# Reshaping a minibinder against a DUF3168 domain-containing protein

The binder covered a surface of the DUF3168 domain-containing protein built from its first helix, nearby loops and its C-terminal tyrosine. Leucines and alanines lined the middle of this patch, and lysines and arginines bordered it.

Target sequence: MATKLSERRSALDALLRSIVKQRCGSENVYYQPPANLRMKYPCICYKLEKIRSPKADDRVYRQTFHYSVTVIDTKPDSEMTAAMGLLAKASHDRHFISDNLYHDVFSVWY

The 81-residue minibinder met this surface with its second and third helices.

Starting binder: DHYAERVARAAGESEENRRRFVSIMRLIRVAKELARSGGDEEDSIGMIRDALRYILILISELLRNGASPLVLRAIANAILN

Predicted starting complex, target first:
């Protein structure tokens, strides 16, 4: 039986890969990559930020998994950023440039 | 998926329409898996809704870009199962 955490991550991974595939023609999606991995760009990388378990009548009725999702593109107006902005459960946090790459960070909660 | 790419190529779809079709088929699978597993209803519904929203956008783009009936039928079959 798969855990809820692994099910949510797998579904999110598939959603992100669909965005990268459709907009860029690749599947450059990285979950919490090690620092020495040479990533290919454009890409999306993401990591688990926190798990929220709000209480209701002394029971945990739900878990919400918060991820930080970073779009990294060679283009300043990334089509992946536009696609991420259409998701109801995503919020754009910041945009910055590093190493001549354009970064857009989103918070997602599923 | 490799199967979805072969269908789109056999239908003579442009590269962009092939990308759209592959993404649609993957997202349909994701949405079905989430619906089957149940669990935390609000958050699972949220993810299903986002997958469906993106599917509908891509279908609209397929229609605007002259997608063949073969590709459109494959999408319908995947939804209906």
């Amino acid at each position: 039986m798969a855990t809820k955490l692994s099910e949510r991550r797998s579904a999110l991974d598939a959603l992100l890969r669909s965005i990268v595939k459709q907009r860029c023609g690749s599947e450059n999606v990285y979950y919490q990559p090690p620092a020495n991995l040479r990533m290919k760009y454009p890409c999306i990388c993401y990591k688990l930020e926190k798990i929220r378990s709000p209480k209701a009548d002394d029971r945990v009725y739900r878990q919400t998994f918060h991820y930080s999702v970073t779009v990294i593109d060679t283009k300043p107006d990334s089509e992946m950023t536009a696609a991420m902005g259409l998701l109801a459960k995503a919020s754009h946090d910041r945009h910055f440039i590093s190493d001549n790459l354009y970064h857009d960070v989103f918070s997602v909660w599923y | 998926d490799h199967y979805a790419e072969r269908v789109a190529r056999a239908a003579g779809e442009s590269e962009e329409n092939r990308r759209r079709f592959v993404s649609i088929m993957r997202l349909i699978r994701v949405a079905k898996e989430l619906a089957r597993s149940g669990g935390d209803e609000e958050d699972s519904i949220g993810m299903i809704r986002d997958a469906l929203r993106y599917i509908l956008i891509l279908i609209s783009e397929l229609l605007r870009n002259g997608a063949s009936p073969l590709v459109l039928r494959a999408i319908a079959n995947a939804i209906l199962n």

All structures and binding outcomes described here came from computation, not measurement. Each candidate was made from the parent sequence, the best design up to that point, and every replacement was in the binder.

## M to S at position 47, D to E at 50, Y to S at 54

Binder M47 lay against target A11, L12 and Y110. Binder D50 hydrogen-bonded to target Y110 and the backbone of A88 and K89, while binder Y54 reached target I19, Q22, R23 and A83. Computed binding went down sharply, and the candidate could not be placed reliably. It had probably lost central anchors, though the three effects could not be separated.

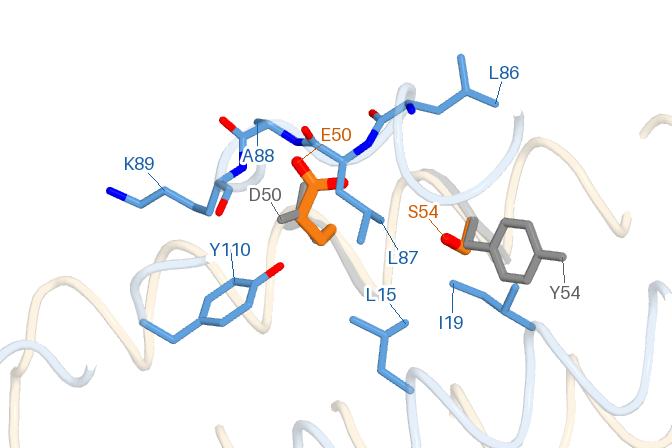
Replacements at 50 and 54, overlaid on the earlier pose near target I19, A88 and Y110, with old side chains gray, new ones orange and target residues blue. Only one of the repeated predictions is pictured each time, with dashes for its possible hydrogen bonds; a bond that most other predictions lack is treated as absent in the text.

## D to S at position 40, G to S at 46, I to V at 57

Binder D40 sat in a loop without a steady partner, G46 grazed target K89 and Y110, and binder I57 grazed target L86. This candidate was superior by the score and became the parent sequence. Binder S46 now rested against target K89, and binder V57 against target L86. A closer fit may have helped, but no single replacement could take the credit.

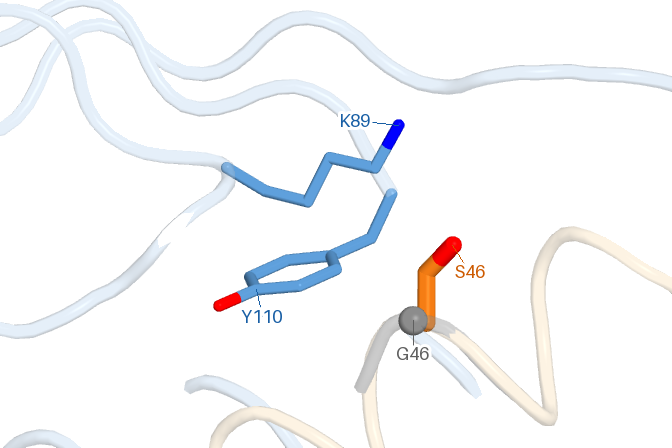
G to S at position 46, with target K89 and Y110.

## R to K at position 49

Binder R49, on the third helix, had no lasting contact with the target. Computed binding went up, and K49 was carried forward. The lysine had no steady partner either, so the contacts did not explain the gain.

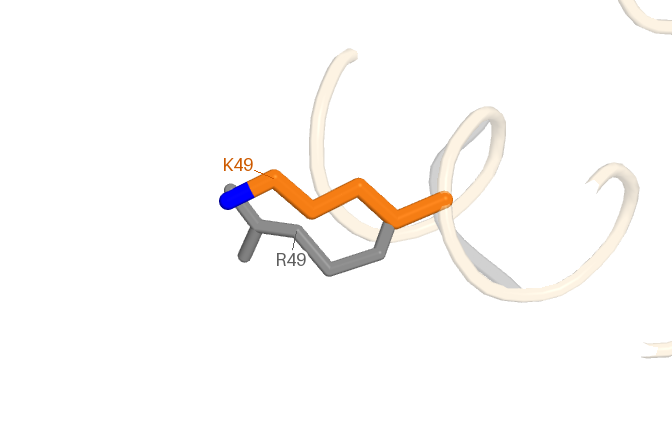
R to K at position 49, with no target residue near enough to draw.

## R to Y at position 19

On the second helix, binder R19 leaned on target Q22 and G25. Predicted binding was essentially unchanged, and the parent sequence stayed. Tyrosine kept both contacts and added target C24, suggesting that either large side chain could serve here.

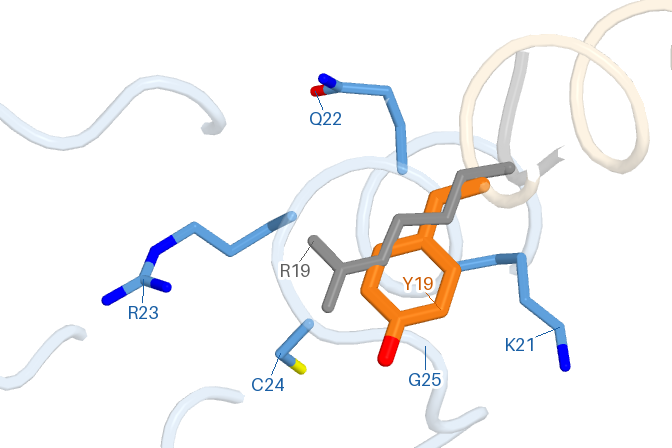
R to Y at position 19, with target Q22, C24 and G25.

## R to Q at position 20, L to I at 34, S to E at 46

Binder R20, L34 and S46 touched target Q22, A11 and K89, respectively. The replacements were predicted to weaken binding greatly. Each new residue kept its partner, and the glutamate formed no salt bridge with target K89. Small contact losses elsewhere did not clearly account for the drop.

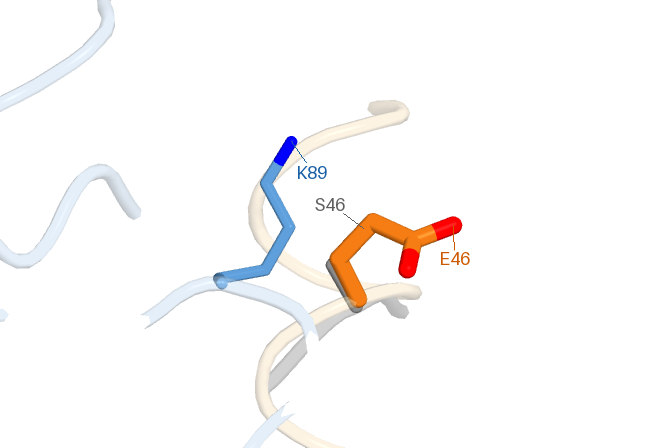
S to E at position 46, with target K89.

## V to S at position 57

Binder V57 sat against target L86. Computed binding held about level, and valine was retained. Serine only brushed the leucine, and binder Y54 lost its hydrogen bond to target R23, so neither interaction seemed essential.

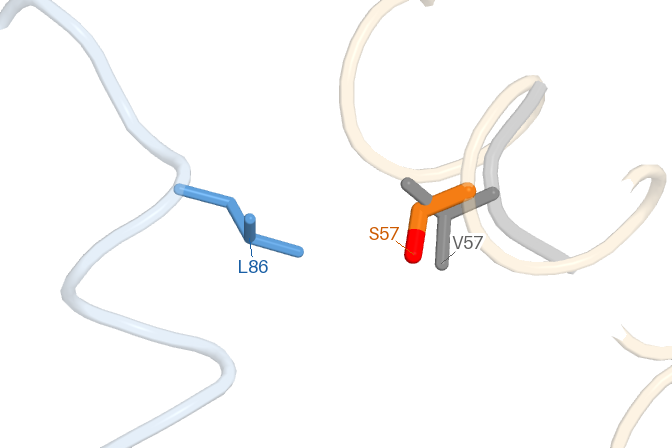
V to S at position 57, with target L86.

## S to N at position 37, E to Q at 41, E to R at 42

Binder S37 skimmed target E7. Binder E41, in a loop, formed salt bridges with target K4 and R8, as binder E42 did with target R62. The candidate was inferior by the score. Asparagine still skimmed its partner, but the bridges from positions 41 and 42 vanished. Removing acids beside this basic rim was the likely cost, though none of the replacements was tested alone.

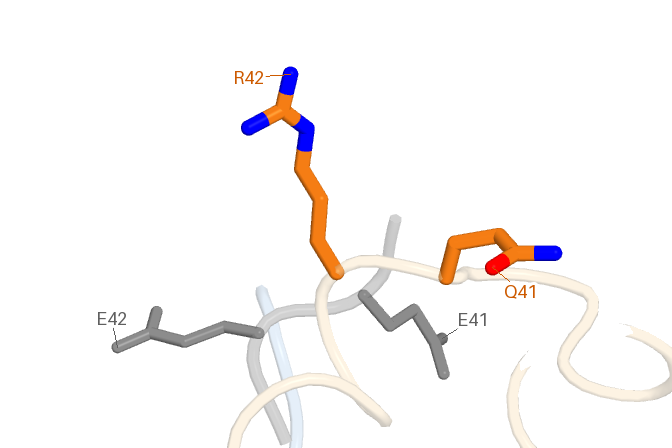
E to Q at position 41 and E to R at 42, with the old binder overlaid on the new pose and no target residue close enough to draw.

## Y to E at position 54

The ring of binder Y54 covered target I19 and A83, and the residue hydrogen-bonded to target Q22 and R23. This replacement was expected to hurt badly. Glutamate gained a salt bridge to target R23 and a hydrogen bond to target S18, but these apparently could not make up for an aromatic ring over nonpolar surface.

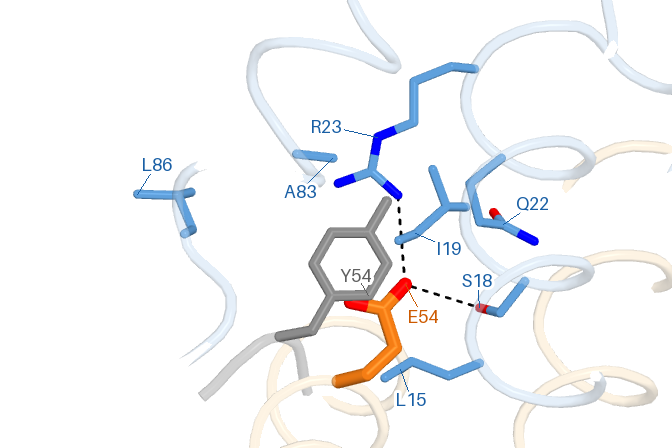
Y to E at position 54, with target S18, I19, R23 and A83.

## S to R at position 23

Binder S23, on the second helix, touched target S18 and Q22 and hydrogen-bonded to the former's backbone. Computed binding went far down. Arginine reached target R17, S18, K21 and E27, forming a salt bridge with the last, but the backbone bond disappeared, as did the bridge from binder R26 to target E27. A bulky cation probably fitted poorly among basic neighbors.

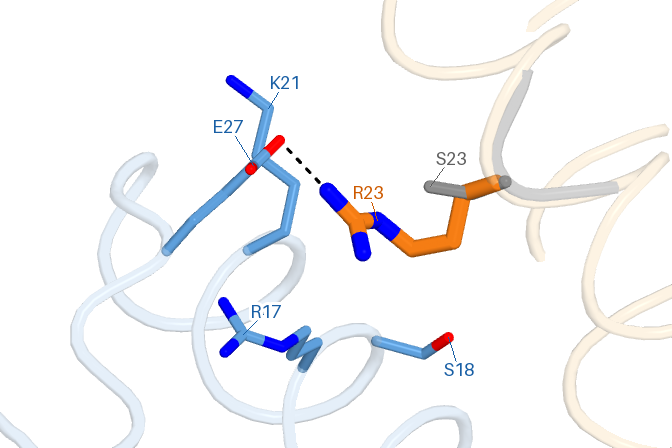
S to R at position 23, with the old binder overlaid on the new pose near target R17, S18, K21 and E27.

## D to L at position 50

Binder D50 nestled against target L87, hydrogen-bonding to the adjoining loop backbone and to target Y110. Leucine was predicted to weaken binding severely, and no dependable pose emerged. Although similar in size, its side chain could accept no hydrogen bonds, which pointed to that polar network as an anchor.

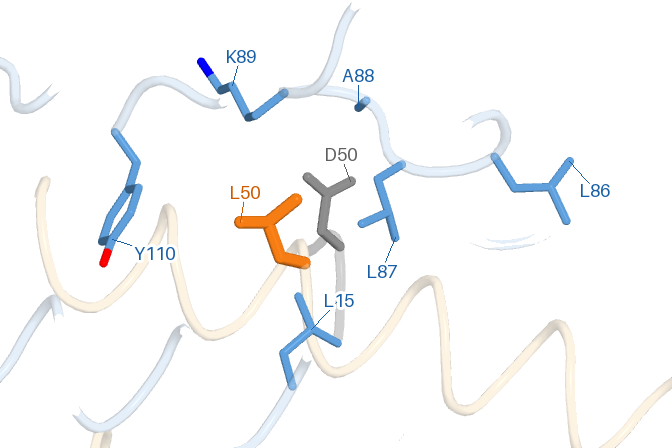
D to L at position 50, with target L87, A88, K89 and Y110.

## S to K at position 46

Binder S46 lay beside target K89. With lysine there, computed binding went down. The contact persisted, but the new positive charge sat close to target R62 and K89 and was probably repelled.

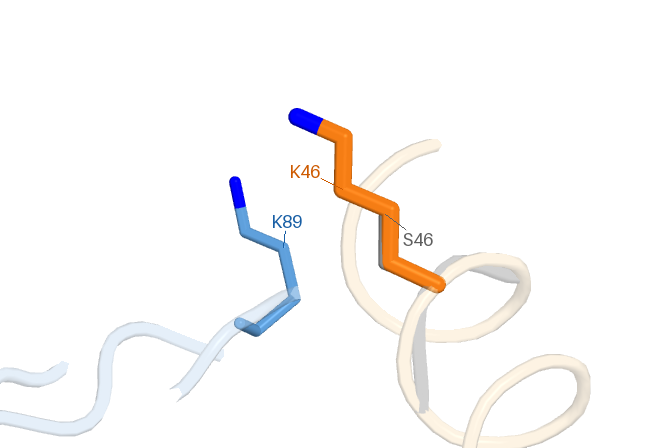
S to K at position 46, with target K89.

## R to Y at position 19, V to I at 57, P to K at 69

Binder R19 touched target Q22 and G25, binder V57 met target L86, and binder P69, on the fourth helix, had no steady partner. Together the replacements were expected to hurt. Tyrosine lay against target K21 and G25, isoleucine hardly reached target L86, and lysine found no partner. Since the tyrosine had been neutral alone, the other replacements or the combination were more likely responsible.

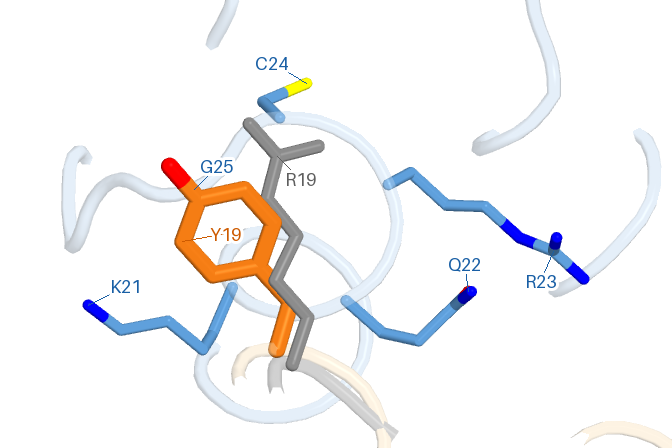
R to Y at position 19, with target K21, Q22 and G25.

## L to A at position 58

On the third helix, binder L58 pressed against target Q22. The alanine candidate was much inferior by the score. Its methyl group scarcely reached that glutamine, and neighboring contacts shifted, suggesting that leucine's bulk had braced this end of the interface.

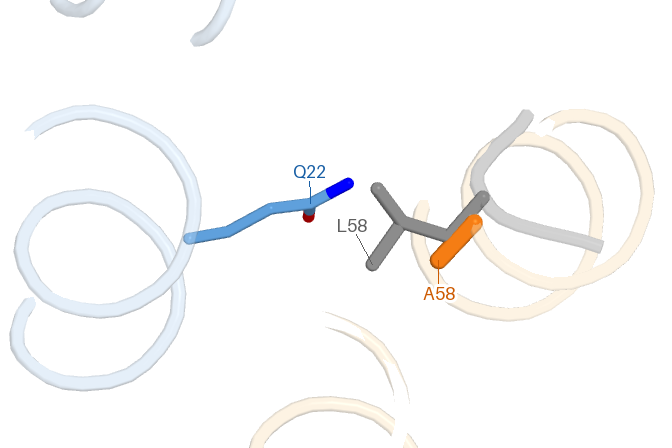
L to A at position 58, with target Q22.

## V to W at position 57

The partner of binder V57 was target L86. Tryptophan was predicted to weaken binding. It spanned target L86 and R23, while that arginine lost its bonds to binder Y54 and E61. Since serine had been tolerated, crowding by the large ring and loss of the salt bridge from binder E61 seemed the likely costs.

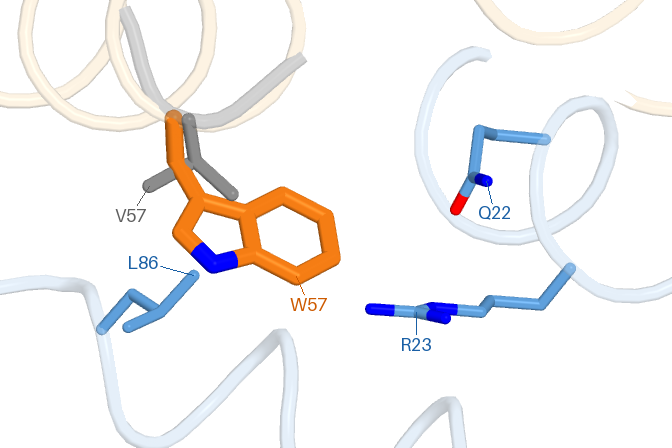
V to W at position 57, with target Q22, R23 and L86.

## S to D at position 23

Binder S23 still lay against target S18 and Q22, with a hydrogen bond to the S18 backbone. Computed binding went up, and aspartate entered the parent sequence. It hydrogen-bonded to both target residues and formed a salt bridge with target K21. A short acid plausibly complemented the basic surroundings where arginine had fared poorly.

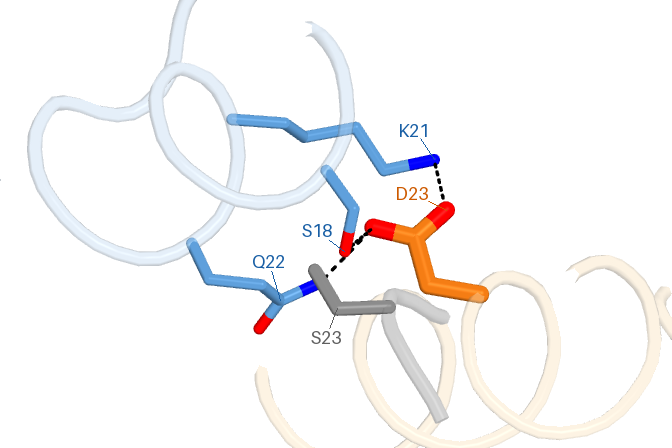
S to D at position 23, with target S18, K21 and Q22.

## L to N at position 58

In the new parent sequence, binder L58 remained against target Q22. Asparagine was expected to hurt greatly, and the candidate had no reliable placement. Together with the alanine result, this suggested a need for nonpolar bulk, even opposite a polar residue.

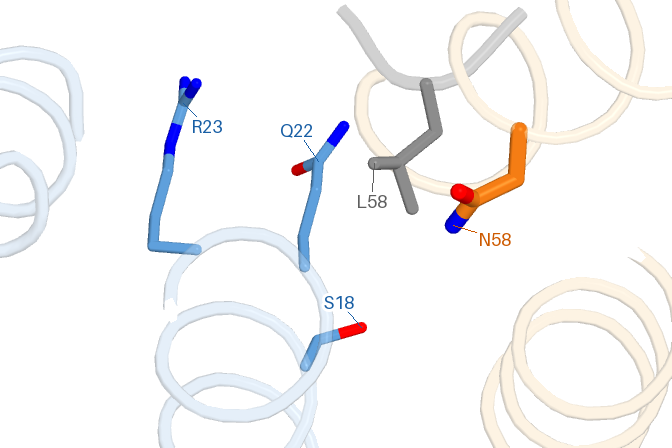
L to N at position 58, with target S18, Q22 and R23.

## The resulting design and what the target wanted

The best design carried S to D at position 23, D to S at 40, G to S at 46, R to K at 49 and I to V at 57. It was far superior to the start by the score, with a confidently predicted interface.

Final binder: DHYAERVARAAGESEENRRRFVDIMRLIRVAKELARSGGSEEDSISMIKDALRYILVLISELLRNGASPLVLRAIANAILN

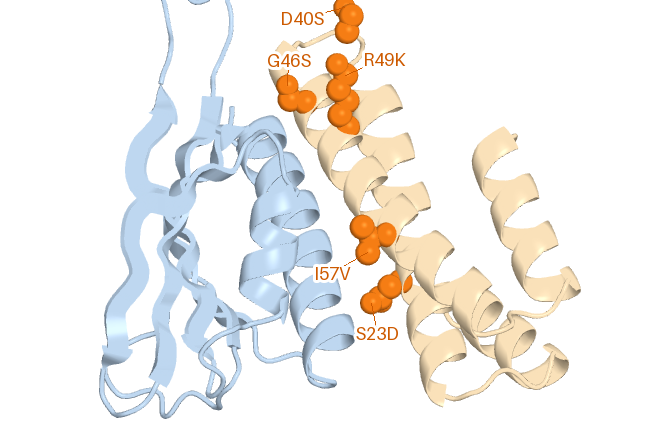
The whole final complex, with the target pale blue, the binder pale orange and side chains that differ from the start as orange spheres.

The predictions favored three anchors on the binder's third helix: a hydrogen-bonding aspartate at 50, an aromatic tyrosine at 54 and a bulky, nonpolar leucine at 58. Binder M47 covered the nonpolar middle of the site, though it was never replaced alone.

Around that core, they favored acids facing the target's basic rim, most clearly at binder position 23 and probably at 41 and 42, beside the untested D43. Small residues suited positions 46 and 57, and lysine was preferred at 49 for no evident reason. The predictions argued against positive charge at 23 or 46, a large ring at 57, and giving up the nonpolar bulk at 54 or 58, even in exchange for a salt bridge.